# Tuning a minibinder against a Sushi domain-containing protein

The target is a Sushi domain-containing protein from Panagrolaimus.

Target sequence, possibly a single domain: MPEMLTDNNPCLQAPSRPIEGELQFSTMSTTGPWSAGTTAQLICKLPYISQGETKSICINGMFSPLGQCILPEPPITGESNQAIIMPQENNPMIQQ

Starting binder: SEARRRFLRELYEELERLAADFSPEERRRFFRNLLAAARRFFELLPPFPSEEAAERALFRYLRRRARSNPEAMRAQMRRAARQ

Predicted starting complex, target first:
């Protein structure tokens, strides 16, 4: 039987941690329990960057979901050659 | 080229502002590890034609991140400074 449900229930489990990231809690403790209002920040290891939420907060006994650590998407190669269409072939995919 | 140097200078200035409270050693370690991360990025995504191209792509992404979510970028920078 759960204890009375309130908005201030502590969290007993950390949010999921992606392999390429770590969590930094506002309490600086890596083990629970964490009081309501505690935040967990996702910190990805370079060159991975976060996609989605980077902060989770403990509310009602649960941390909100965090995003993932991903490699950035490659940029569009050959940005603009805003130049006029040239008779020479054209496909001047020159970097920015 | 001059455009590349300007881009790098502007990026480094933005990152230096985020690292304002870093010690000199932390700052040096961060920038060293940033360059190492650019090399790993090139190795993980081999379609890039050169290490410079991968470096530019990663650094463009980091600049965007620094502007859109500076708190997260600072946290990532501090973590990298400890490696």

Nothing here is measured in a lab: the structures are computed, and each effect is judged from a model's rating of the interface.

## Around the target's Leu46, Ile43 and Pro75

Step 1. Binder Leu34, on helix 2, only grazes target Leu46. What does Leu34→Tyr do?

Prediction: The swap is expected to diminish binding, and the variant cannot be placed reliably on the target. The larger ring may fit poorly here. The starting binder remains the best design so far.

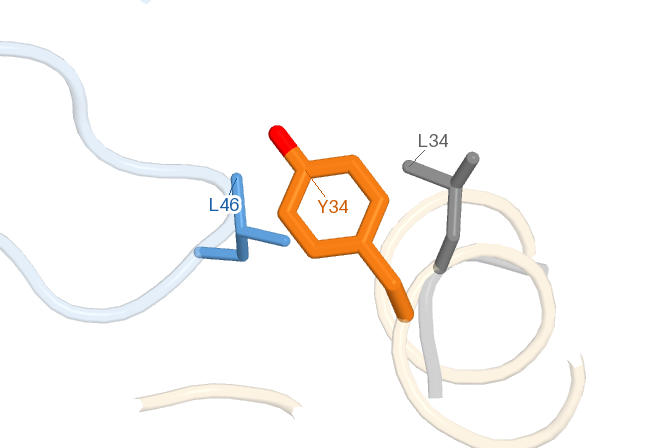
Leu34→Tyr overlaid on the earlier pose near target Leu46, with the old side chain gray, the new one orange and the target blue. The close-ups each come from a single predicted structure, whose polar contacts are dashed; the description keeps to bonds found in a majority of the models.

Step 2. On helix 4, binder Ala75 rests against target Ile43. How does Ala75→Leu fare?

Prediction: Modelled binding stays about the same, so Ala75 stays. Leucine touches target Gln41 as well as Ile43, but the binder shifts, losing its Glu71 salt bridge to target Lys55 and its Ala72 contact with target Thr54. Gains and losses may cancel.

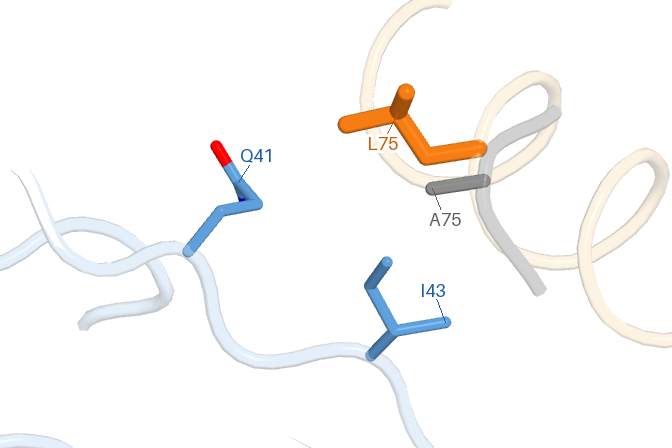
Ala75→Leu beside target Gln41 and Ile43.

Step 3. Binder Leu62, on helix 3, leans on target Leu46. What follows from Leu62→Ile?

Prediction: Computed binding diminishes, no dependable pose emerges, and the swap is dropped. Isoleucine is just as large but branches closer to the backbone, which may suit this helix less well.

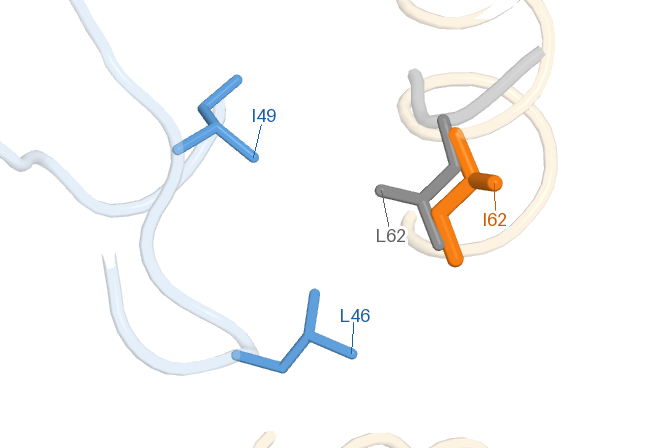
Leu62→Ile overlaid on the earlier pose, with target Leu46 and Ile49.

Step 4. Binder Arg60, also on helix 3, brushes target Pro75. Does Arg60→Gln matter?

Prediction: It is predicted to diminish binding, leaving the binder's placement uncertain. The swap removes a positive charge, but so faint a contact does not explain the result. Arg60 stays.

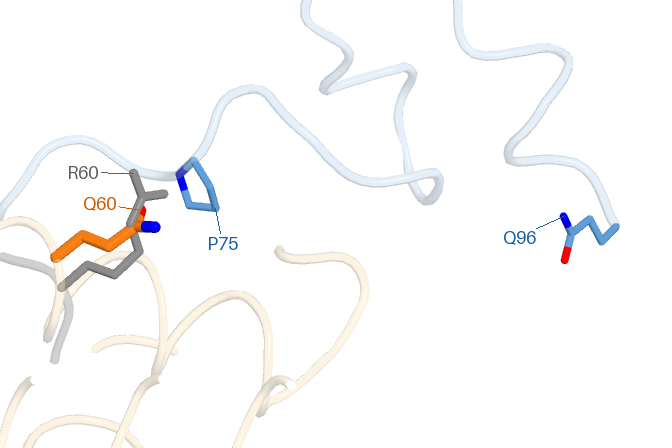
Arg60→Gln with target Pro75 and Gln96.

Step 5. Binder Ala37, on helix 2, sits against target Leu46 and Pro47. What about Ala37→Val?

Prediction: Valine is expected to diminish binding and gives no trustworthy pose, so alanine remains. The helix probably lies too close to this target loop for a branched side chain.

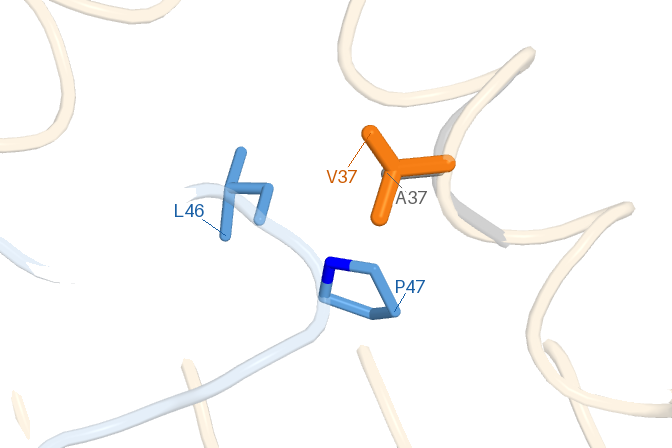
Ala37→Val overlaid on the earlier pose, with target Leu46 and Pro47.

## Along binder helices 3 and 4

Step 6. Binder Arg60 lightly touches target Pro75. Binder Arg79, on helix 4, contacts target Ile43 and forms a salt bridge with Glu22, close to the target's positive Lys45. What happens with Arg60→Phe and Arg79→Lys together?

Prediction: The pair is predicted to diminish binding and is set aside. With no reliable pose and neither swap tried alone, the loss cannot be assigned to either.

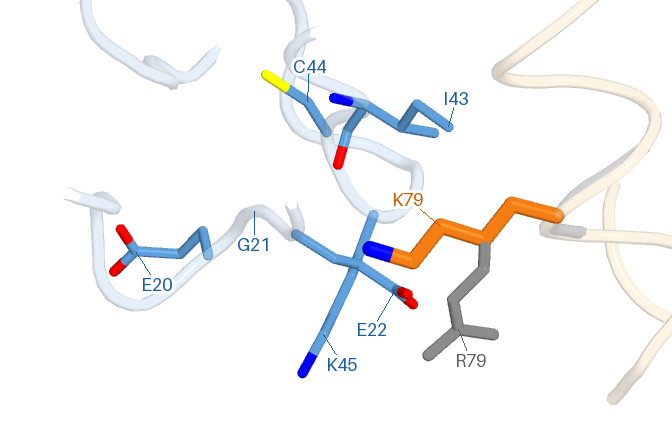
Arg79→Lys overlaid on the earlier pose, with target residues including Glu22, Ile43 and Lys45.

Step 7. In the loop between these helices, binder Asn69 just reaches target Thr54. What does Asn69→Gln bring?

Prediction: Modelled binding diminishes and the pose becomes uncertain, so Asn69 is retained. Glutamine carries the same amide one carbon farther out, which may misplace it in this loop.

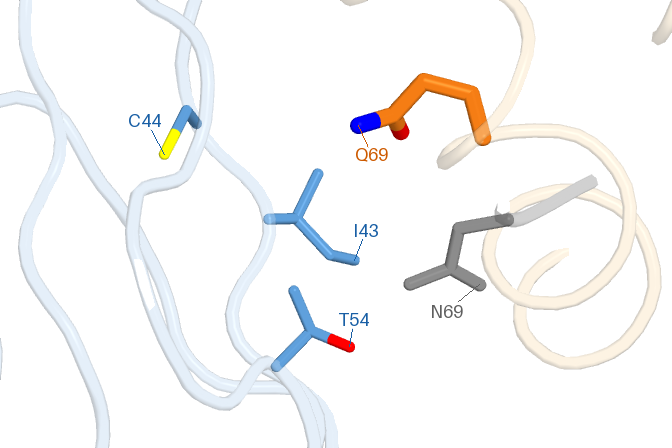
Asn69→Gln overlaid on the earlier pose, with target Ile43, Cys44 and Thr54.

Step 8. Binder Arg65, on helix 3, hydrogen-bonds to the side chain and backbone of target Ser50. How does Arg65→Leu turn out?

Prediction: Leucine is predicted to diminish binding, with no clear placement, and is not kept. Its side chain cannot form hydrogen bonds, which this version of the binder may depend on here.

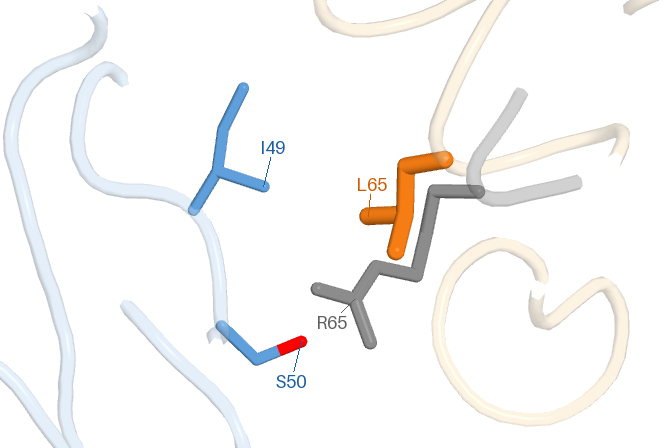
Arg65→Leu beside target Ile49 and Ser50.

Step 9. Return to binder Ala75, against target Ile43. What is the effect of Ala75→Lys?

Prediction: Expect diminished binding; no settled pose is found, and alanine stays. Since leucine is tolerated, the likelier problem is charge beside the nonpolar Ile43 rather than size alone.

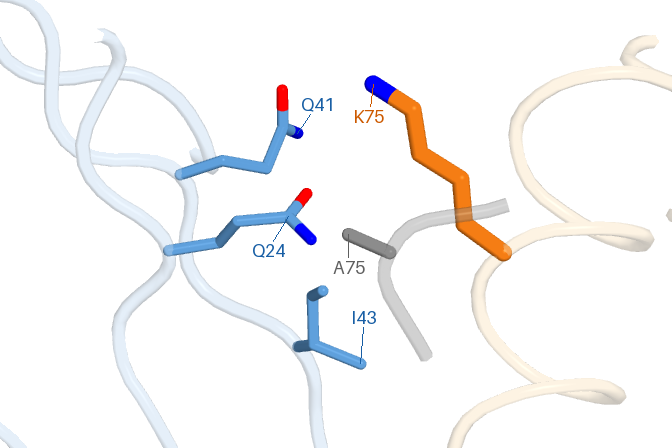
Ala75→Lys with target Gln24, Gln41 and Ile43.

Step 10. Binder Arg64, on helix 3, has no lasting contact with the target. Does Arg64→Leu change anything?

Prediction: Computed binding diminishes, and the binder cannot be positioned with confidence. The contacts offer no explanation. The starting binder is still the best design so far.

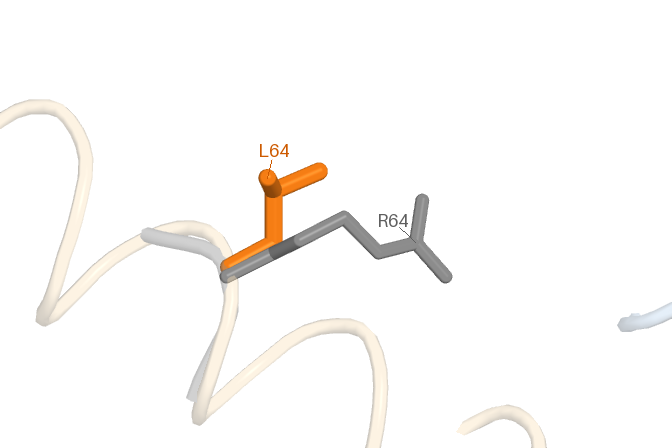
Arg64→Leu overlaid on the earlier pose, with no target residue near enough to draw.

## The target's proline-rich patch and Lys55

Step 11. Binder Phe41, on helix 2, lies against target Pro47, Leu71 and Pro72, while binder Tyr61, on helix 3, covers target Ile49 and Pro72. What comes of Phe41→Leu with Tyr61→Arg?

Prediction: Together they are predicted to boost binding, and this becomes the best design so far. Both new residues keep the old partners. Binder Leu58 and Leu62 now reach target Ile49, and binder Phe48 reaches target Glu73. Trading rigid rings for more flexible side chains may let the helices settle better, though neither swap can be credited alone.

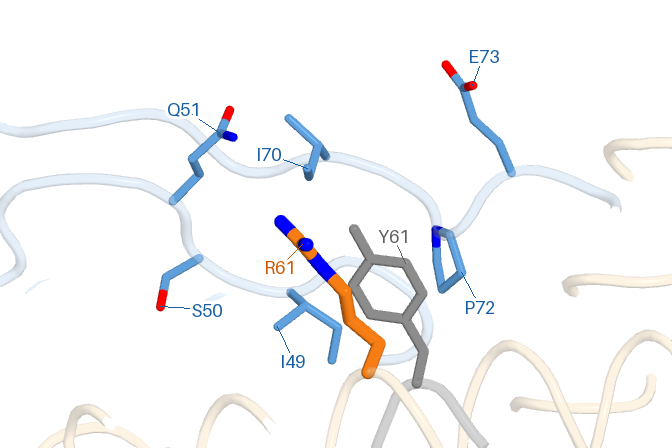
Tyr61→Arg with target residues including Ile49, Pro72 and Glu73.

Step 12. Binder Glu71, on helix 4, forms a salt bridge with target Lys55. What does Glu71→Trp do?

Prediction: Modelled binding holds about level, and Glu71 is kept. Tryptophan only skims target Gln41, while binder Arg65 gains a hydrogen bond to the backbone of target Ser50. The salt bridge may contribute little, or the new bond may offset its loss.

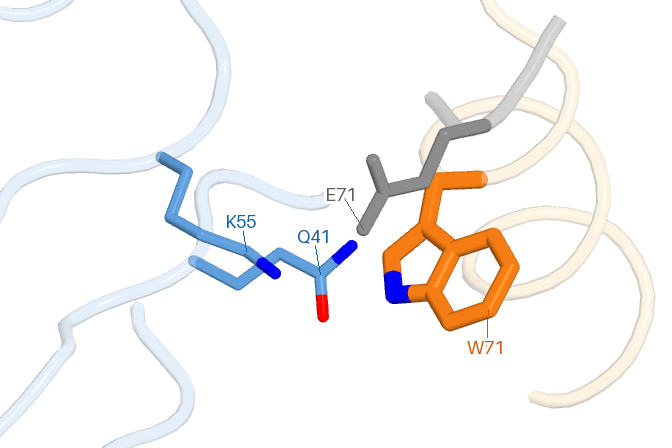
Glu71→Trp with target Gln41 and Lys55.

Step 13. Binder Leu41 touches target Pro47, Leu71 and Pro72, and binder Leu58, on helix 3, touches target Pro47, Ile49 and Pro72. How do Leu41→Lys and Leu58→Phe fare together?

Prediction: They are expected to diminish binding sharply, leave no credible pose, and are discarded. Lysine may bury a charge in this nonpolar patch and phenylalanine may crowd it; either or both could be responsible.

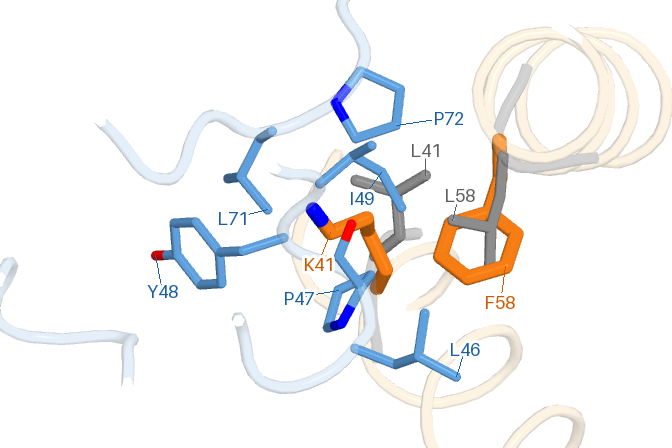
Leu41→Lys and Leu58→Phe overlaid on the earlier pose, with target residues including Pro47, Ile49, Leu71 and Pro72.

## Binder helix 3 and the target strand at Ser50

Step 14. Binder Arg65 now lies along target Ile49 and hydrogen-bonds to target Ser50 and the backbone of Gly52. What about Arg65→Met?

Prediction: Little change in binding is expected, so arginine stays. Methionine makes only glancing contact with target Ile49 and Ser50. Binder Gln76 loses its bond to the backbone of target Tyr48, and binder Ala80 leaves target Leu46. This design appears able to absorb those losses.

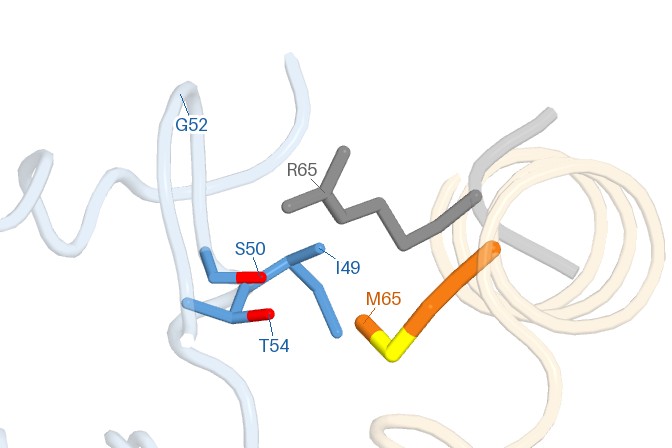
Arg65→Met with target Ile49, Ser50, Gly52 and Thr54.

Step 15. Binder Arg56, on helix 3, makes no consistent target contact. What follows from Arg56→Glu?

Prediction: The swap is predicted to boost binding and joins the best design so far. Glu56 has no steady partner either, though binder Arg65 gains a bond to the backbone of target Ser50. Direct contacts do not explain the gain; perhaps glutamate eases repulsion within this arginine-rich helix.

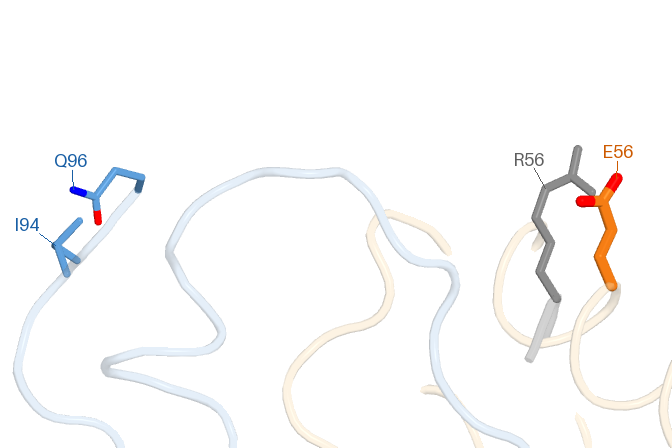
Arg56→Glu with target Ile94 and Gln96.

Step 16. In this design, binder Arg65 touches target Ile49 and bonds to the side chain and backbone of target Ser50. How does Arg65→Leu fare here?

Prediction: Computed binding is essentially unchanged, and the swap is not adopted. The pose shifts, and leucine keeps only the Ile49 contact. The contrast with step 8 suggests that the swaps kept since then make these hydrogen bonds less important.

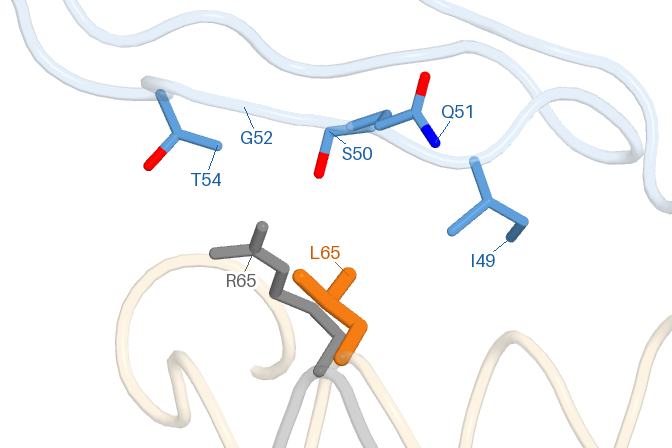
Arg65→Leu with target residues including Ile49, Ser50 and Thr54.

Step 17. With binder Arg65 still on target Ile49 and Ser50, what does Arg65→Tyr bring?

Prediction: Binding is expected to stay about even, so Arg65 remains. Tyrosine touches target Ile49 and Thr54 and hydrogen-bonds to Ser50, while binder Gln76 loses its packing against target Cys44. Position 65 now seems to accept quite different side chains.

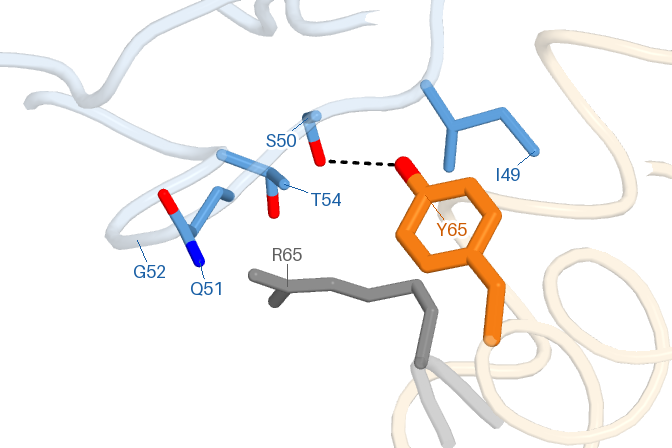
Arg65→Tyr with target residues including Ile49, Ser50 and Thr54.

## Binder helix 4 and the target strand at Cys44

Step 18. Binder Gln76 rests on target Cys44 and hydrogen-bonds to the target backbone at Cys44 and Tyr48. What is the effect of Gln76→Lys?

Prediction: Lysine is predicted to diminish binding greatly, with no reliable pose, so glutamine stays. An amide can both donate and accept hydrogen bonds, whereas lysine only donates and adds a charge, probably a poor match for this stretch of backbone.

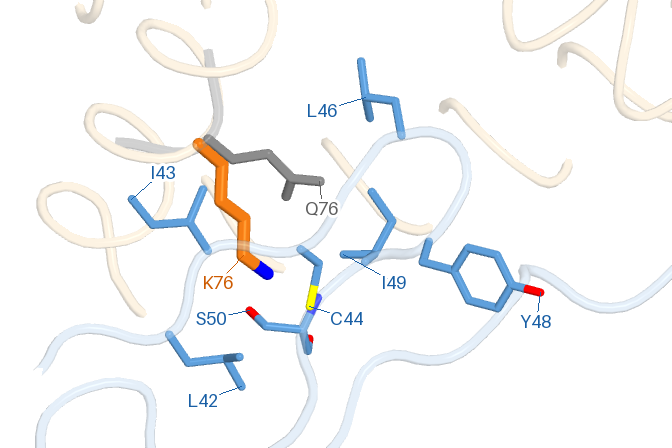
Gln76→Lys overlaid on the earlier pose, with target residues including Cys44, Leu46 and Tyr48.

Step 19. Binder Arg79 lies against target Glu22 and Ile43, forming a salt bridge with Glu22 near target Lys45. How does Arg79→Tyr turn out?

Prediction: Tyrosine is expected to boost binding and is carried forward. It keeps the packing against Glu22 and Ile43 without the salt bridge. The pose shifts, bringing binder Ala75 onto target Gln41 and taking binder Ala80 off target Leu46. Relief from repulsion by Lys45 may outweigh the lost charge pair.

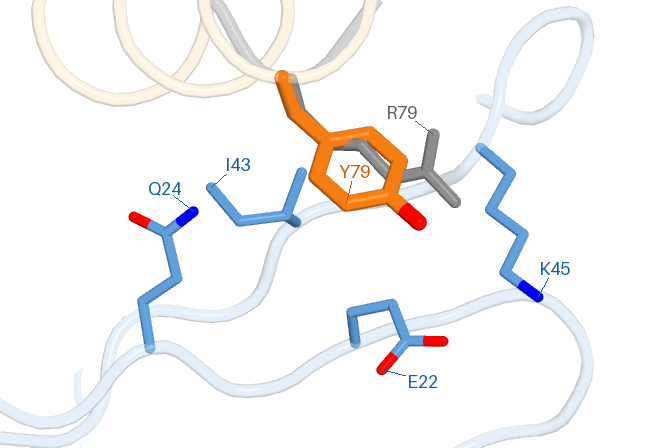
Arg79→Tyr with the old binder overlaid on the new pose, beside target Glu22, Gln24, Ile43 and Lys45.

## The whole interface

The best design overall carries Phe41→Leu, Arg56→Glu, Tyr61→Arg and Arg79→Tyr. It is predicted to bind far better than the starting binder, and its interface is modelled with confidence.

Final binder: SEARRRFLRELYEELERLAADFSPEERRRFFRNLLAAARRLFELLPPFPSEEAAEEALFRRLRRRARSNPEAMRAQMRYAARQ

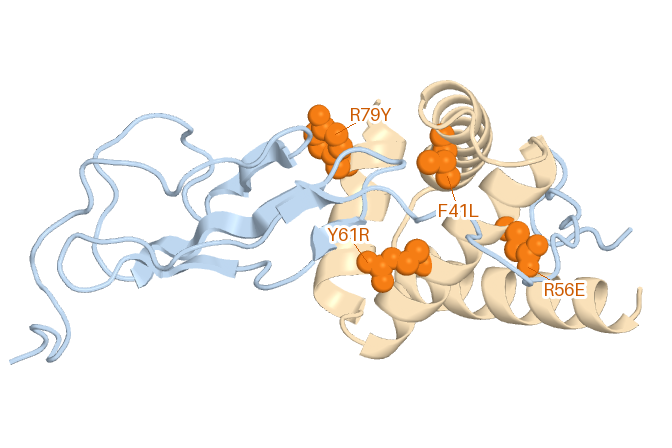
The final complex, with the target pale blue, the binder pale orange and the side chains that differ from the start as orange spheres.

The predictions favor a binder that covers the target's nonpolar Leu46, Pro47, Ile49, Leu71 and Pro72 without crowding them. On the binder, that means a small Ala37, leucines at 41, 58 and 62, and the long side chain of Arg61, with Leu41 and Arg61 supported only as a pair. Binder Phe48 and Pro49, never varied, extend the contact to target Pro75.

On binder helix 4, they favor the amide of Gln76 against the target backbone, an uncharged residue at 75, and a neutral tyrosine at 79 over target Glu22 and Ile43. Elsewhere on the binder they prefer Asn69, which ends up hydrogen-bonded to target Thr54, and glutamate at 56. Binder positions 65 and 71 look tolerant once Leu41 and Arg61 are present.

The predictions argue most strongly against lysine at binder position 76 and against combining Lys41 with Phe58. In the starting binder they also disfavor Val37, Ile62, Tyr34, Gln69 and Lys75, along with the replacements tried for Arg60 and Arg64, even though those arginines make little or no contact with the target.